# Reading a nanobody interface on an SCP2 domain

The binder covers a largely helical patch on an SCP2 sterol-binding domain-containing protein from an Alphaproteobacteria bacterium. Leucine, methionine and tyrosine side chains give the patch a nonpolar character, and a loop bearing threonines and an aspartate borders it. The binder is a 125-residue nanobody (VHH). All structures here are modeled, so every effect on binding is a prediction rather than a measurement.

Target sequence: MYSVGMSLEDLQQKIMTKLSLAPPLGAKIKFDCGEDGLILLDGTGPAPVFSTGAAAEAEADTTMHCTAETLRGIAAGTTDPTLAYMTGSLRIEGSLGYALKLAGILGD

Starting nanobody: QVQLVESGGGSVQAGGSLRLSCAASGRTGGILGMAWFRQAPGKERENVAVIPYSSGRTYYAESVKGRFTISRDNAKNTVYLQMNSLKPEDTAVYYCAALVKDPSGDSYPNAEIYWGQGTQVTVSS

In silico complex, binder last:
């Protein structure tokens, strides 16, 4: 039985709010949630920008592969990102450091 | 820059108990979490238990939940795996792993998993 979490749109808003309160991320992070979708977060500018669809296929410094449920849990602070990474629920291509920076911002 | 040494493995009859230890040394201040994995003959290495250092919210593989307990002793930089009600299916080489933040990256820290050499656990029926 899956627990009900925030929608992907709510997830994007949560991430946007958290990033707006922190120093610029300085990187592009791709969230590859498989059949649940692909989202590109461009955190290189003064404000974060989300892209979906074909625009989300652009290159990123880091790609986080996980289910939408795992990503929602990380953003809500109910899933420990270290736990997710070490169990294989979160796989990371590219910079692990930017993924950890994002996770830190979200967990506050 | 982190070394992990497992101990406590051995042979035991089904239903028995063993306690594995994993001592971390070197630059241990960057450890974000530690885990136990195991690899049975002819099978892929699998996660058994994880203890993140930030939250203490542990994880267990379904096959060991309720029988195994991961814990840590912060003062000794050591994690343990208490293994109770052992079954022949638990026979494997058990590996300790640590996720360590490496501060030596360009403008941002990198992280890496370090592995121990492994300790054999054999459970006879």

Residues are numbered sequentially along each chain, not by an antibody scheme. In the starting nanobody's CDR2 loop, Val50, Pro52 and Tyr59 lie against the target stretch from Asp80 to Thr87, while Ser55 and Arg57 make hydrogen bonds. In CDR3, Leu99 and Ile113 meet target Tyr85, Ala111 meets target Leu96, and Tyr108 meets target Gly97 and Lys101.

Each design adds one edit to the baseline, the best design so far, and is compared with it.

## 1. P109V

Does P109V reduce predicted binding to the target?

No, predicted binding holds. Pro109 in CDR3 only grazes target Gly97, whereas valine makes backbone hydrogen bonds with target Ser95 and Gly97. Valine has the backbone NH that proline lacks, but it also gives up the ring's rigidity, and these effects may cancel. The baseline is unchanged.

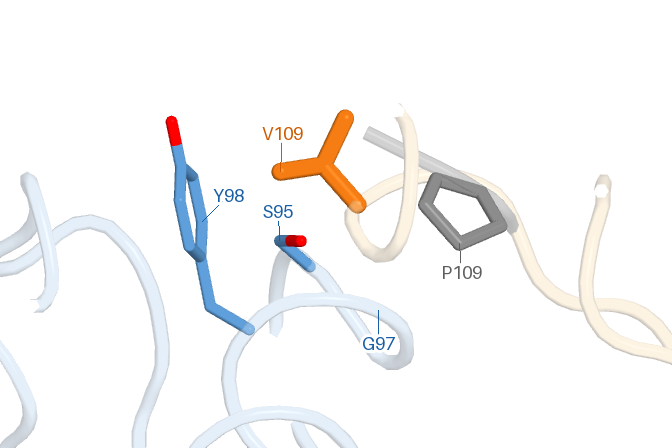
P109V near target Ser95, Gly97 and Tyr98, with the old side chain in gray, the new one in orange and target residues in blue. These views use one predicted model apiece and draw its polar contacts as dashes; some don't hold up in repeat predictions, and the text doesn't count them.

## 2. R57N

Claim: the R57N variant is predicted to bind better than the baseline. Agree or disagree?

Disagree; it comes out about equal. Arg57 in CDR2 donates a hydrogen bond to the backbone of target Thr78. The shorter asparagine loses that bond and merely brushes target Leu83, which suggests the bond contributes little. Arg57 stays.

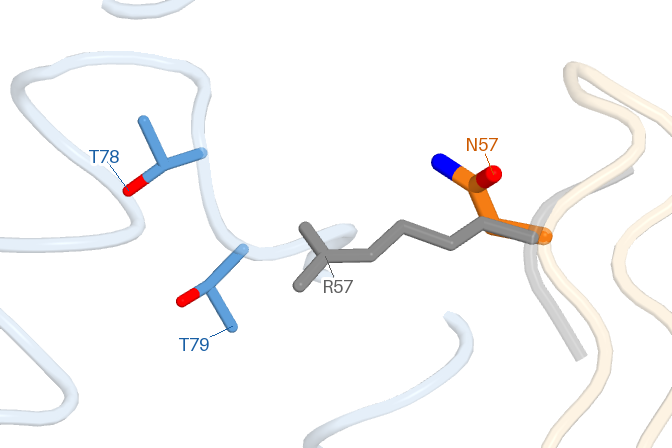
R57N beside target Thr78 and Thr79.

## 3. S107R

What's the predicted binding verdict on S107R?

Indifferent: no real change. Ser107 in CDR3 has only slight contact with target Tyr98, and arginine finds no lasting partner on the target. The long, charged side chain probably remains in solvent. The edit is not kept.

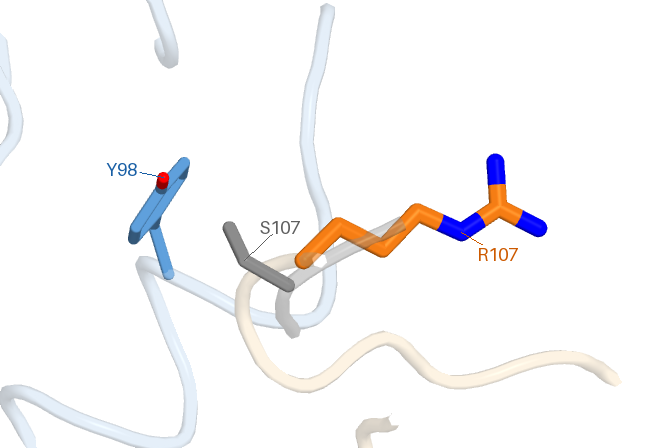
S107R near target Tyr98.

## 4. S54W

Is S54W expected to be affinity-enhancing or affinity-reducing?

It is expected to be reducing. Ser54 in CDR2 sits just within reach of target Asp80. With tryptophan there, the complex cannot be modeled reliably, so the new contacts are unknown. A bulky ring plausibly fits poorly beside this small, charged residue. Ser54 stays.

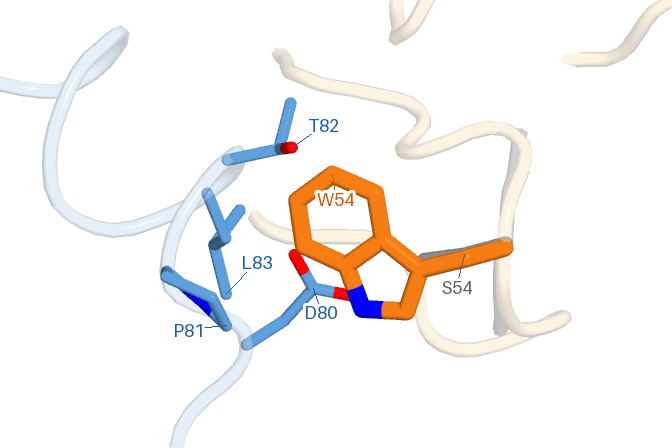
S54W laid onto the earlier design's pose, with target Asp80, Pro81, Thr82 and Leu83.

## 5. I113M

Suppose I113M is introduced. What happens to predicted binding?

It increases. Ile113 in CDR3 rests against target Tyr85, and methionine keeps that contact while also reaching target Met86. Its longer, unbranched chain likely follows this nonpolar surface more closely. I113M joins the baseline.

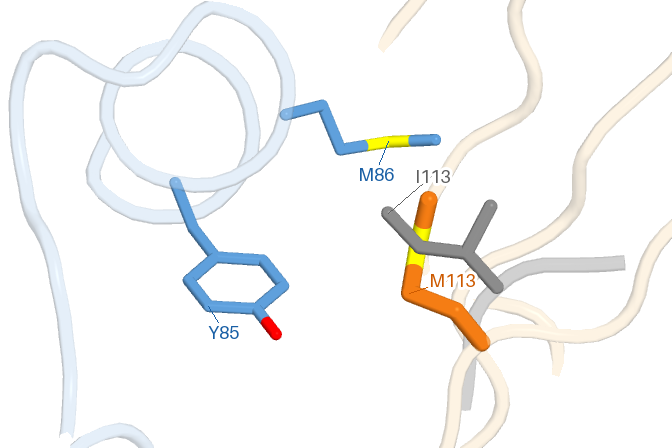
I113M against target Tyr85 and Met86.

## 6. M113G

Does M113G reduce predicted binding?

Yes, it does. Glycine removes the side chain that covers target Tyr85 and Met86, and the variant has no dependable docked position. Methionine ahead of isoleucine, and glycine behind methionine, together suggest that this position rewards nonpolar reach. Met113 stays.

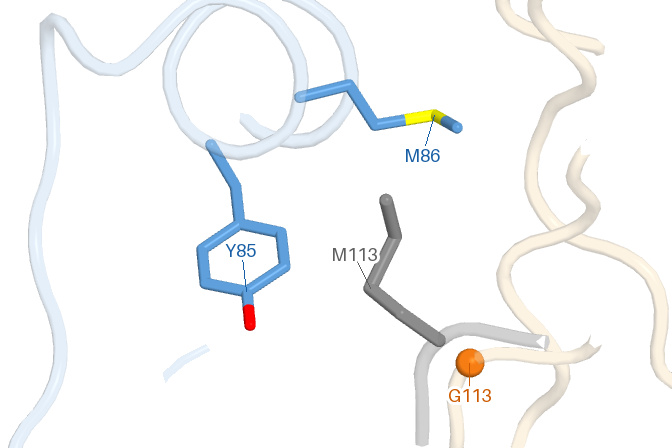
M113G beside target Tyr85 and Met86.

## 7. L99N

Claim: the L99N variant is a better predicted binder than the baseline. Agree or disagree?

Disagree; it is predicted to bind far worse. Leu99 in CDR3 nestles against target Tyr85 and Met86, and the asparagine variant yields no trustworthy arrangement of the complex. Asparagine is close to leucine in size, so the likely trouble is a polar amide giving up water for a greasy surface. Leu99 stays.

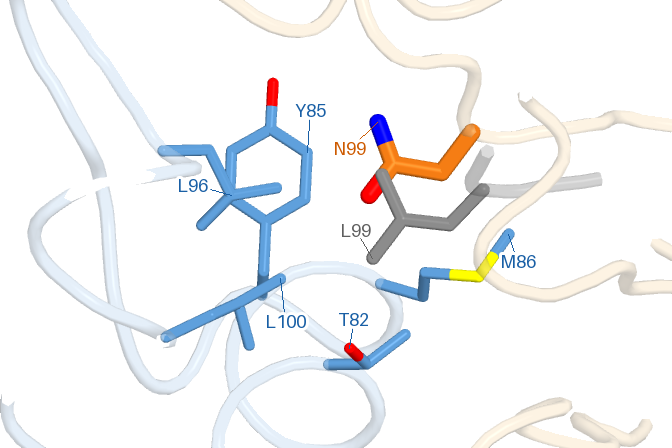
L99N among target Thr82, Tyr85, Met86, Leu96 and Leu100.

## 8. V50P

What's the modeled binding verdict on V50P?

Strongly unfavorable: much weaker binding is predicted. Val50, at the start of CDR2, makes hydrophobic contact with target Leu83 and Met86. With proline, the binder's placement becomes uncertain. Proline is also nonpolar, but it restricts the backbone and lacks an NH, so it may distort the strand that supports the loop. Val50 stays.

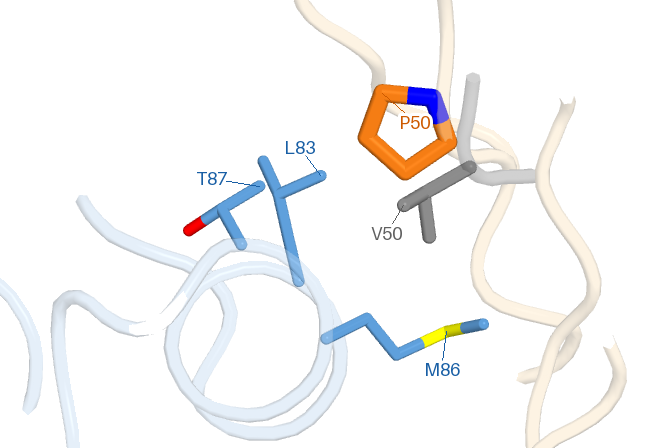
V50P near target Leu83, Met86 and Thr87.

## 9. K101Y

Is K101Y expected to enhance or reduce affinity?

It is expected to enhance it greatly. The binder's Lys101, in CDR3, makes no lasting contact with the target. Tyrosine in its place lies against target Gly97, Leu100 and Lys101. Other binder residues gain contacts too: Pro52 with target Leu83, and Leu99 with target Thr82 and Leu100.

A flat ring suits the surface that a glycine leaves open between long side chains. Removing a positive charge near the target's own lysine may also help. K101Y joins the baseline.

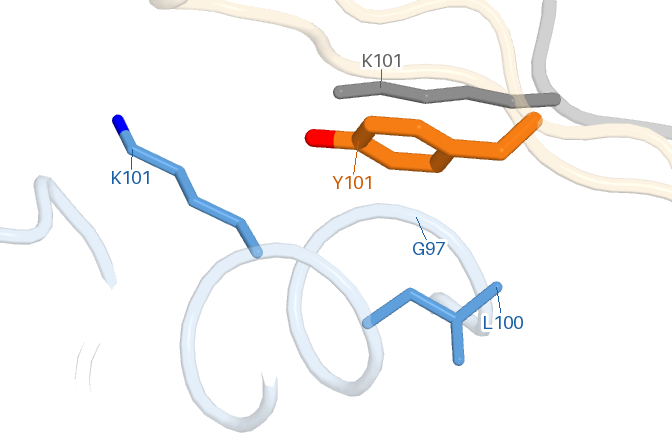
K101Y against target Gly97, Leu100 and Lys101.

## 10. P52L

If P52L goes in, what happens to predicted binding?

It decreases. Leucine touches the same target residues as Pro52 in CDR2: Asp80, Thr82 and Leu83. The losses lie elsewhere. Binder Ser54 and Ser55, both hydrogen-bonded to target Asp80 in the current baseline, lose those bonds, and binder Leu99 parts from target Thr82. A new contact between binder Asn47 and target Thr87 does not compensate. Proline probably shapes the loop so that the serines face the aspartate, and it stays.

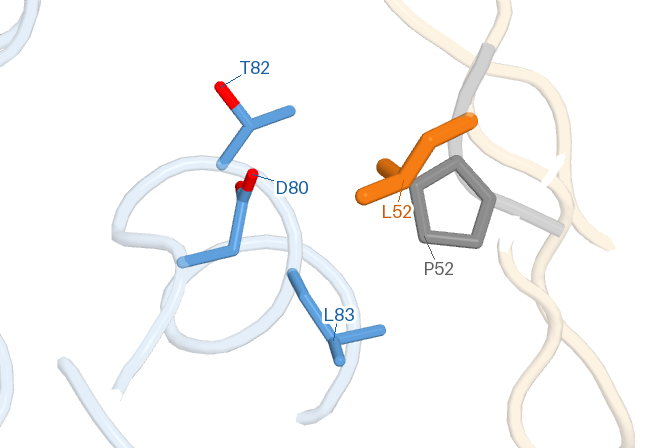
P52L beside target Asp80, Thr82 and Leu83.

## 11. L32K

Does L32K weaken predicted binding?

No, predicted binding holds. Leu32 in CDR1 leans on target Thr82, and so does lysine. The hydrocarbon part of lysine can presumably stand in for leucine while its charged tip reaches water. With nothing gained, Leu32 stays.

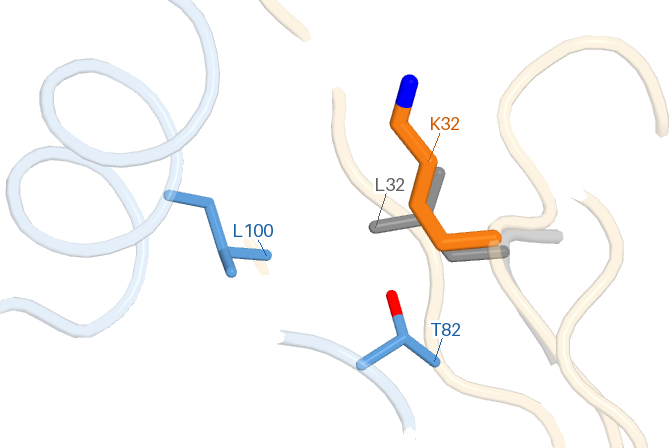
L32K near target Thr82 and Leu100.

## 12. S104G

Claim: the S104G variant is predicted to bind better than the baseline. Agree or disagree?

Agree, it is predicted to bind better. Neither serine nor glycine at this CDR3 position has a stable contact with the target, and binder Ser107 even loses a backbone hydrogen bond it has been making to target Tyr98. The contacts do not explain the gain, although glycine may let the loop turn with less strain. S104G joins the baseline.

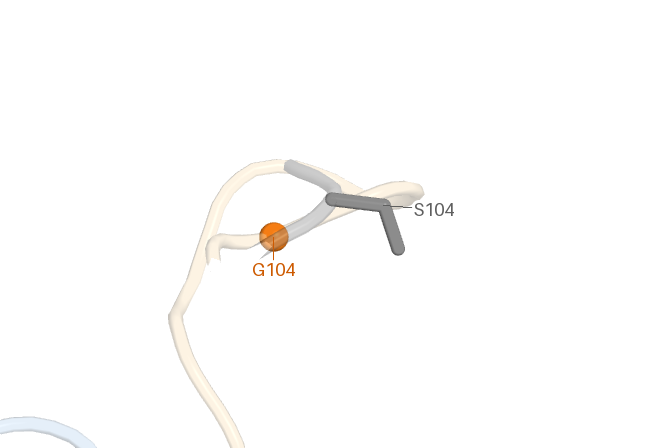
S104G, with no target residue close enough to be drawn.

## 13. A111I

What's the predicted binding verdict on A111I?

Strongly unfavorable: the model points to much weaker binding. Ala111 in CDR3 sits against target Leu96. Isoleucine instead contacts target Gly97 and Leu100, while binder Tyr101 loses its hold on target Gly97, Leu100 and Lys101. The larger side chain appears to crowd the tyrosine out of its site. Ala111 stays.

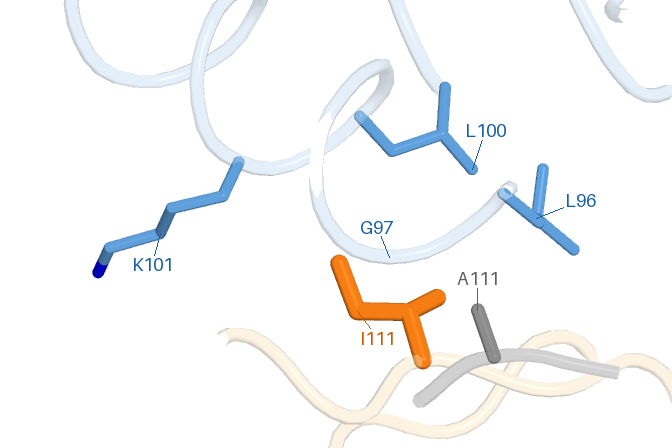
A111I among target Leu96, Gly97, Leu100 and Lys101.

## 14. P109F

Is P109F expected to raise or lower affinity?

It is expected to lower it sharply. In this baseline, Pro109 fits against target Gly97, Tyr98 and Lys101. Phenylalanine keeps only the lysine contact, and binder Tyr101 again comes away from target Gly97, Leu100 and Lys101. Since the smaller valine is tolerated in design 1, bulk is a plausible cause, though that comparison comes from a baseline without Tyr101. Pro109 stays.

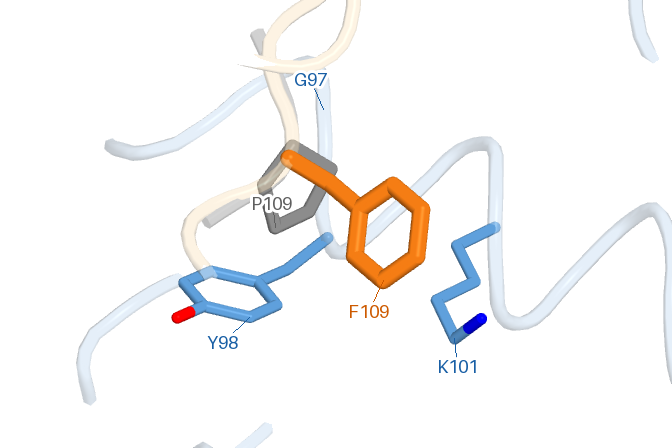
P109F near target Gly97, Tyr98 and Lys101.

## 15. R57M

Suppose R57M is introduced. What happens to predicted binding?

It stays put. Methionine gives up the hydrogen bond from Arg57 to the target's Thr78 backbone and rests against target Asp80 instead. Arginine, asparagine and methionine all fare similarly, so this CDR2 position seems to depend little on charge or on that bond. The baseline keeps Arg57.

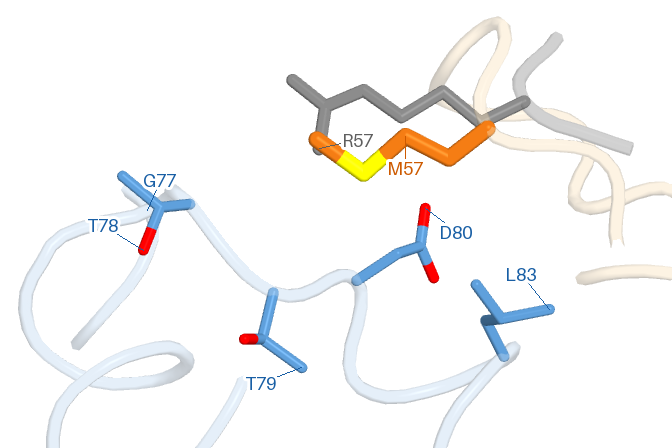
R57M alongside the target stretch from Gly77 to Asp80, and target Leu83.

## 16. A35F

Does A35F reduce predicted binding?

Yes, by a large margin. Ala35 in CDR1 only skims target Met86. Phenylalanine makes fuller contact with it, but the whole binder shifts. Binder Arg57 gains a hydrogen bond to the target's Gly77 backbone and contact with Thr78, and binder Tyr101 gains contact with target Leu96.

Meanwhile, binder Pro52 leaves target Asp80, binder Tyr59 leaves target Leu83, and binder Leu99 leaves target Thr82. The ring seems to act as a wedge, disturbing more than it adds. Ala35 stays.

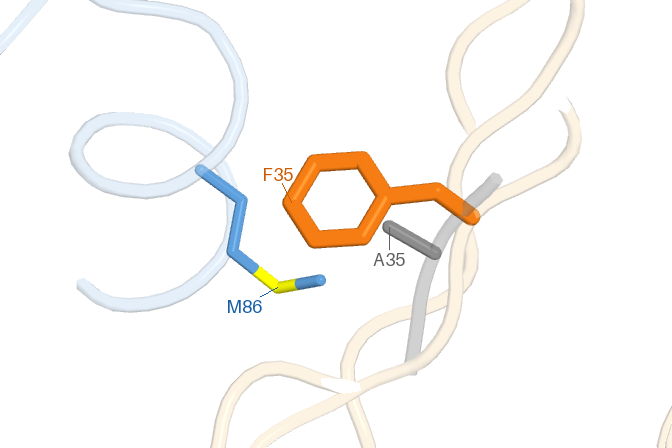
A35F against target Met86.

## 17. L32I

Claim: the L32I variant is a better predicted binder than the baseline. Agree or disagree?

Disagree; it comes out about equal. Leu32 now makes only glancing contact with target Thr82 and Leu100, as does isoleucine. Binder Leu99 loses contact with target Leu100, and binder Tyr101 with target Lys101, at no evident cost. Like L32K, this suggests a tolerant position at the rim. Leu32 stays.

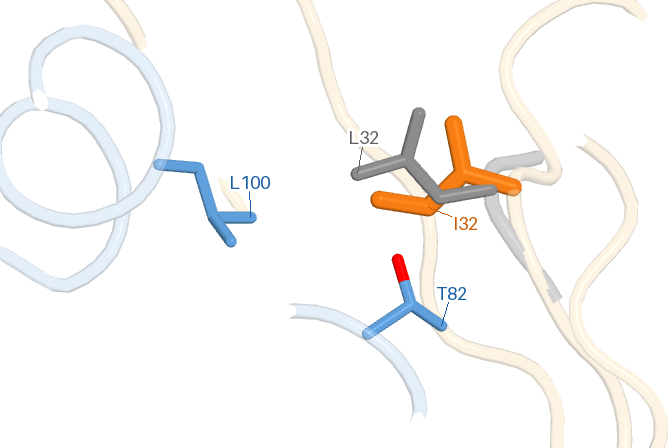
L32I near target Thr82 and Leu100.

## The best design

The best design is K101Y/S104G/I113M. It is predicted to bind far better than the starting nanobody, and its interface is modeled with confidence.

Final nanobody: QVQLVESGGGSVQAGGSLRLSCAASGRTGGILGMAWFRQAPGKERENVAVIPYSSGRTYYAESVKGRFTISRDNAKNTVYLQMNSLKPEDTAVYYCAALVYDPGGDSYPNAEMYWGQGTQVTVSS

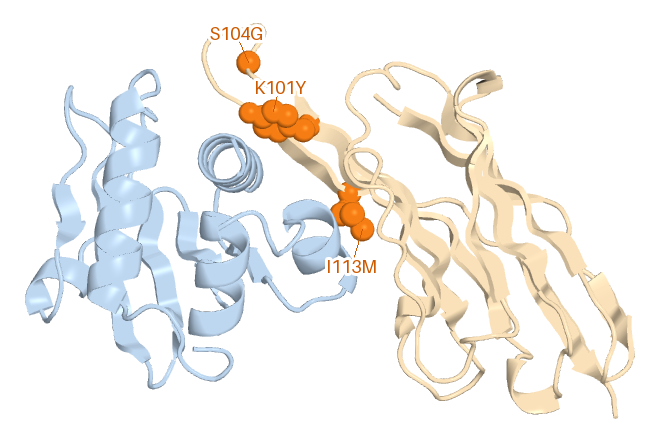
The whole final complex, with the target in pale blue, the binder in pale orange and the side chains that differ from the start as orange spheres.

## What this target wants from a binder

The predictions favor nonpolar cover for target Leu83, Tyr85 and Met86. On the binder, that means valine at 50, leucine at 99 and a long, flexible methionine at 113. Binder Tyr59 also lies across target Leu83 and Thr87, though no edit tests it.

Over target Gly97, Leu100 and Lys101, the predictions favor an aromatic ring, and tyrosine at binder position 101 gives the largest gain. That ring appears to need compact neighbors, Pro109 and Ala111. At target Asp80, the favored arrangement is small hydrogen-bonding side chains, binder Ser54 and Ser55, apparently positioned by Pro52. Glycine is favored at binder position 104, for reasons the contacts leave open, while positions 32, 57 and 107 accept the edits tried without gain.

The predictions argue against added bulk at binder positions 35, 52, 54, 109 and 111, proline at 50, a polar side chain at 99, and removing the side chain at 113. They favor new contacts that leave the existing ones in place.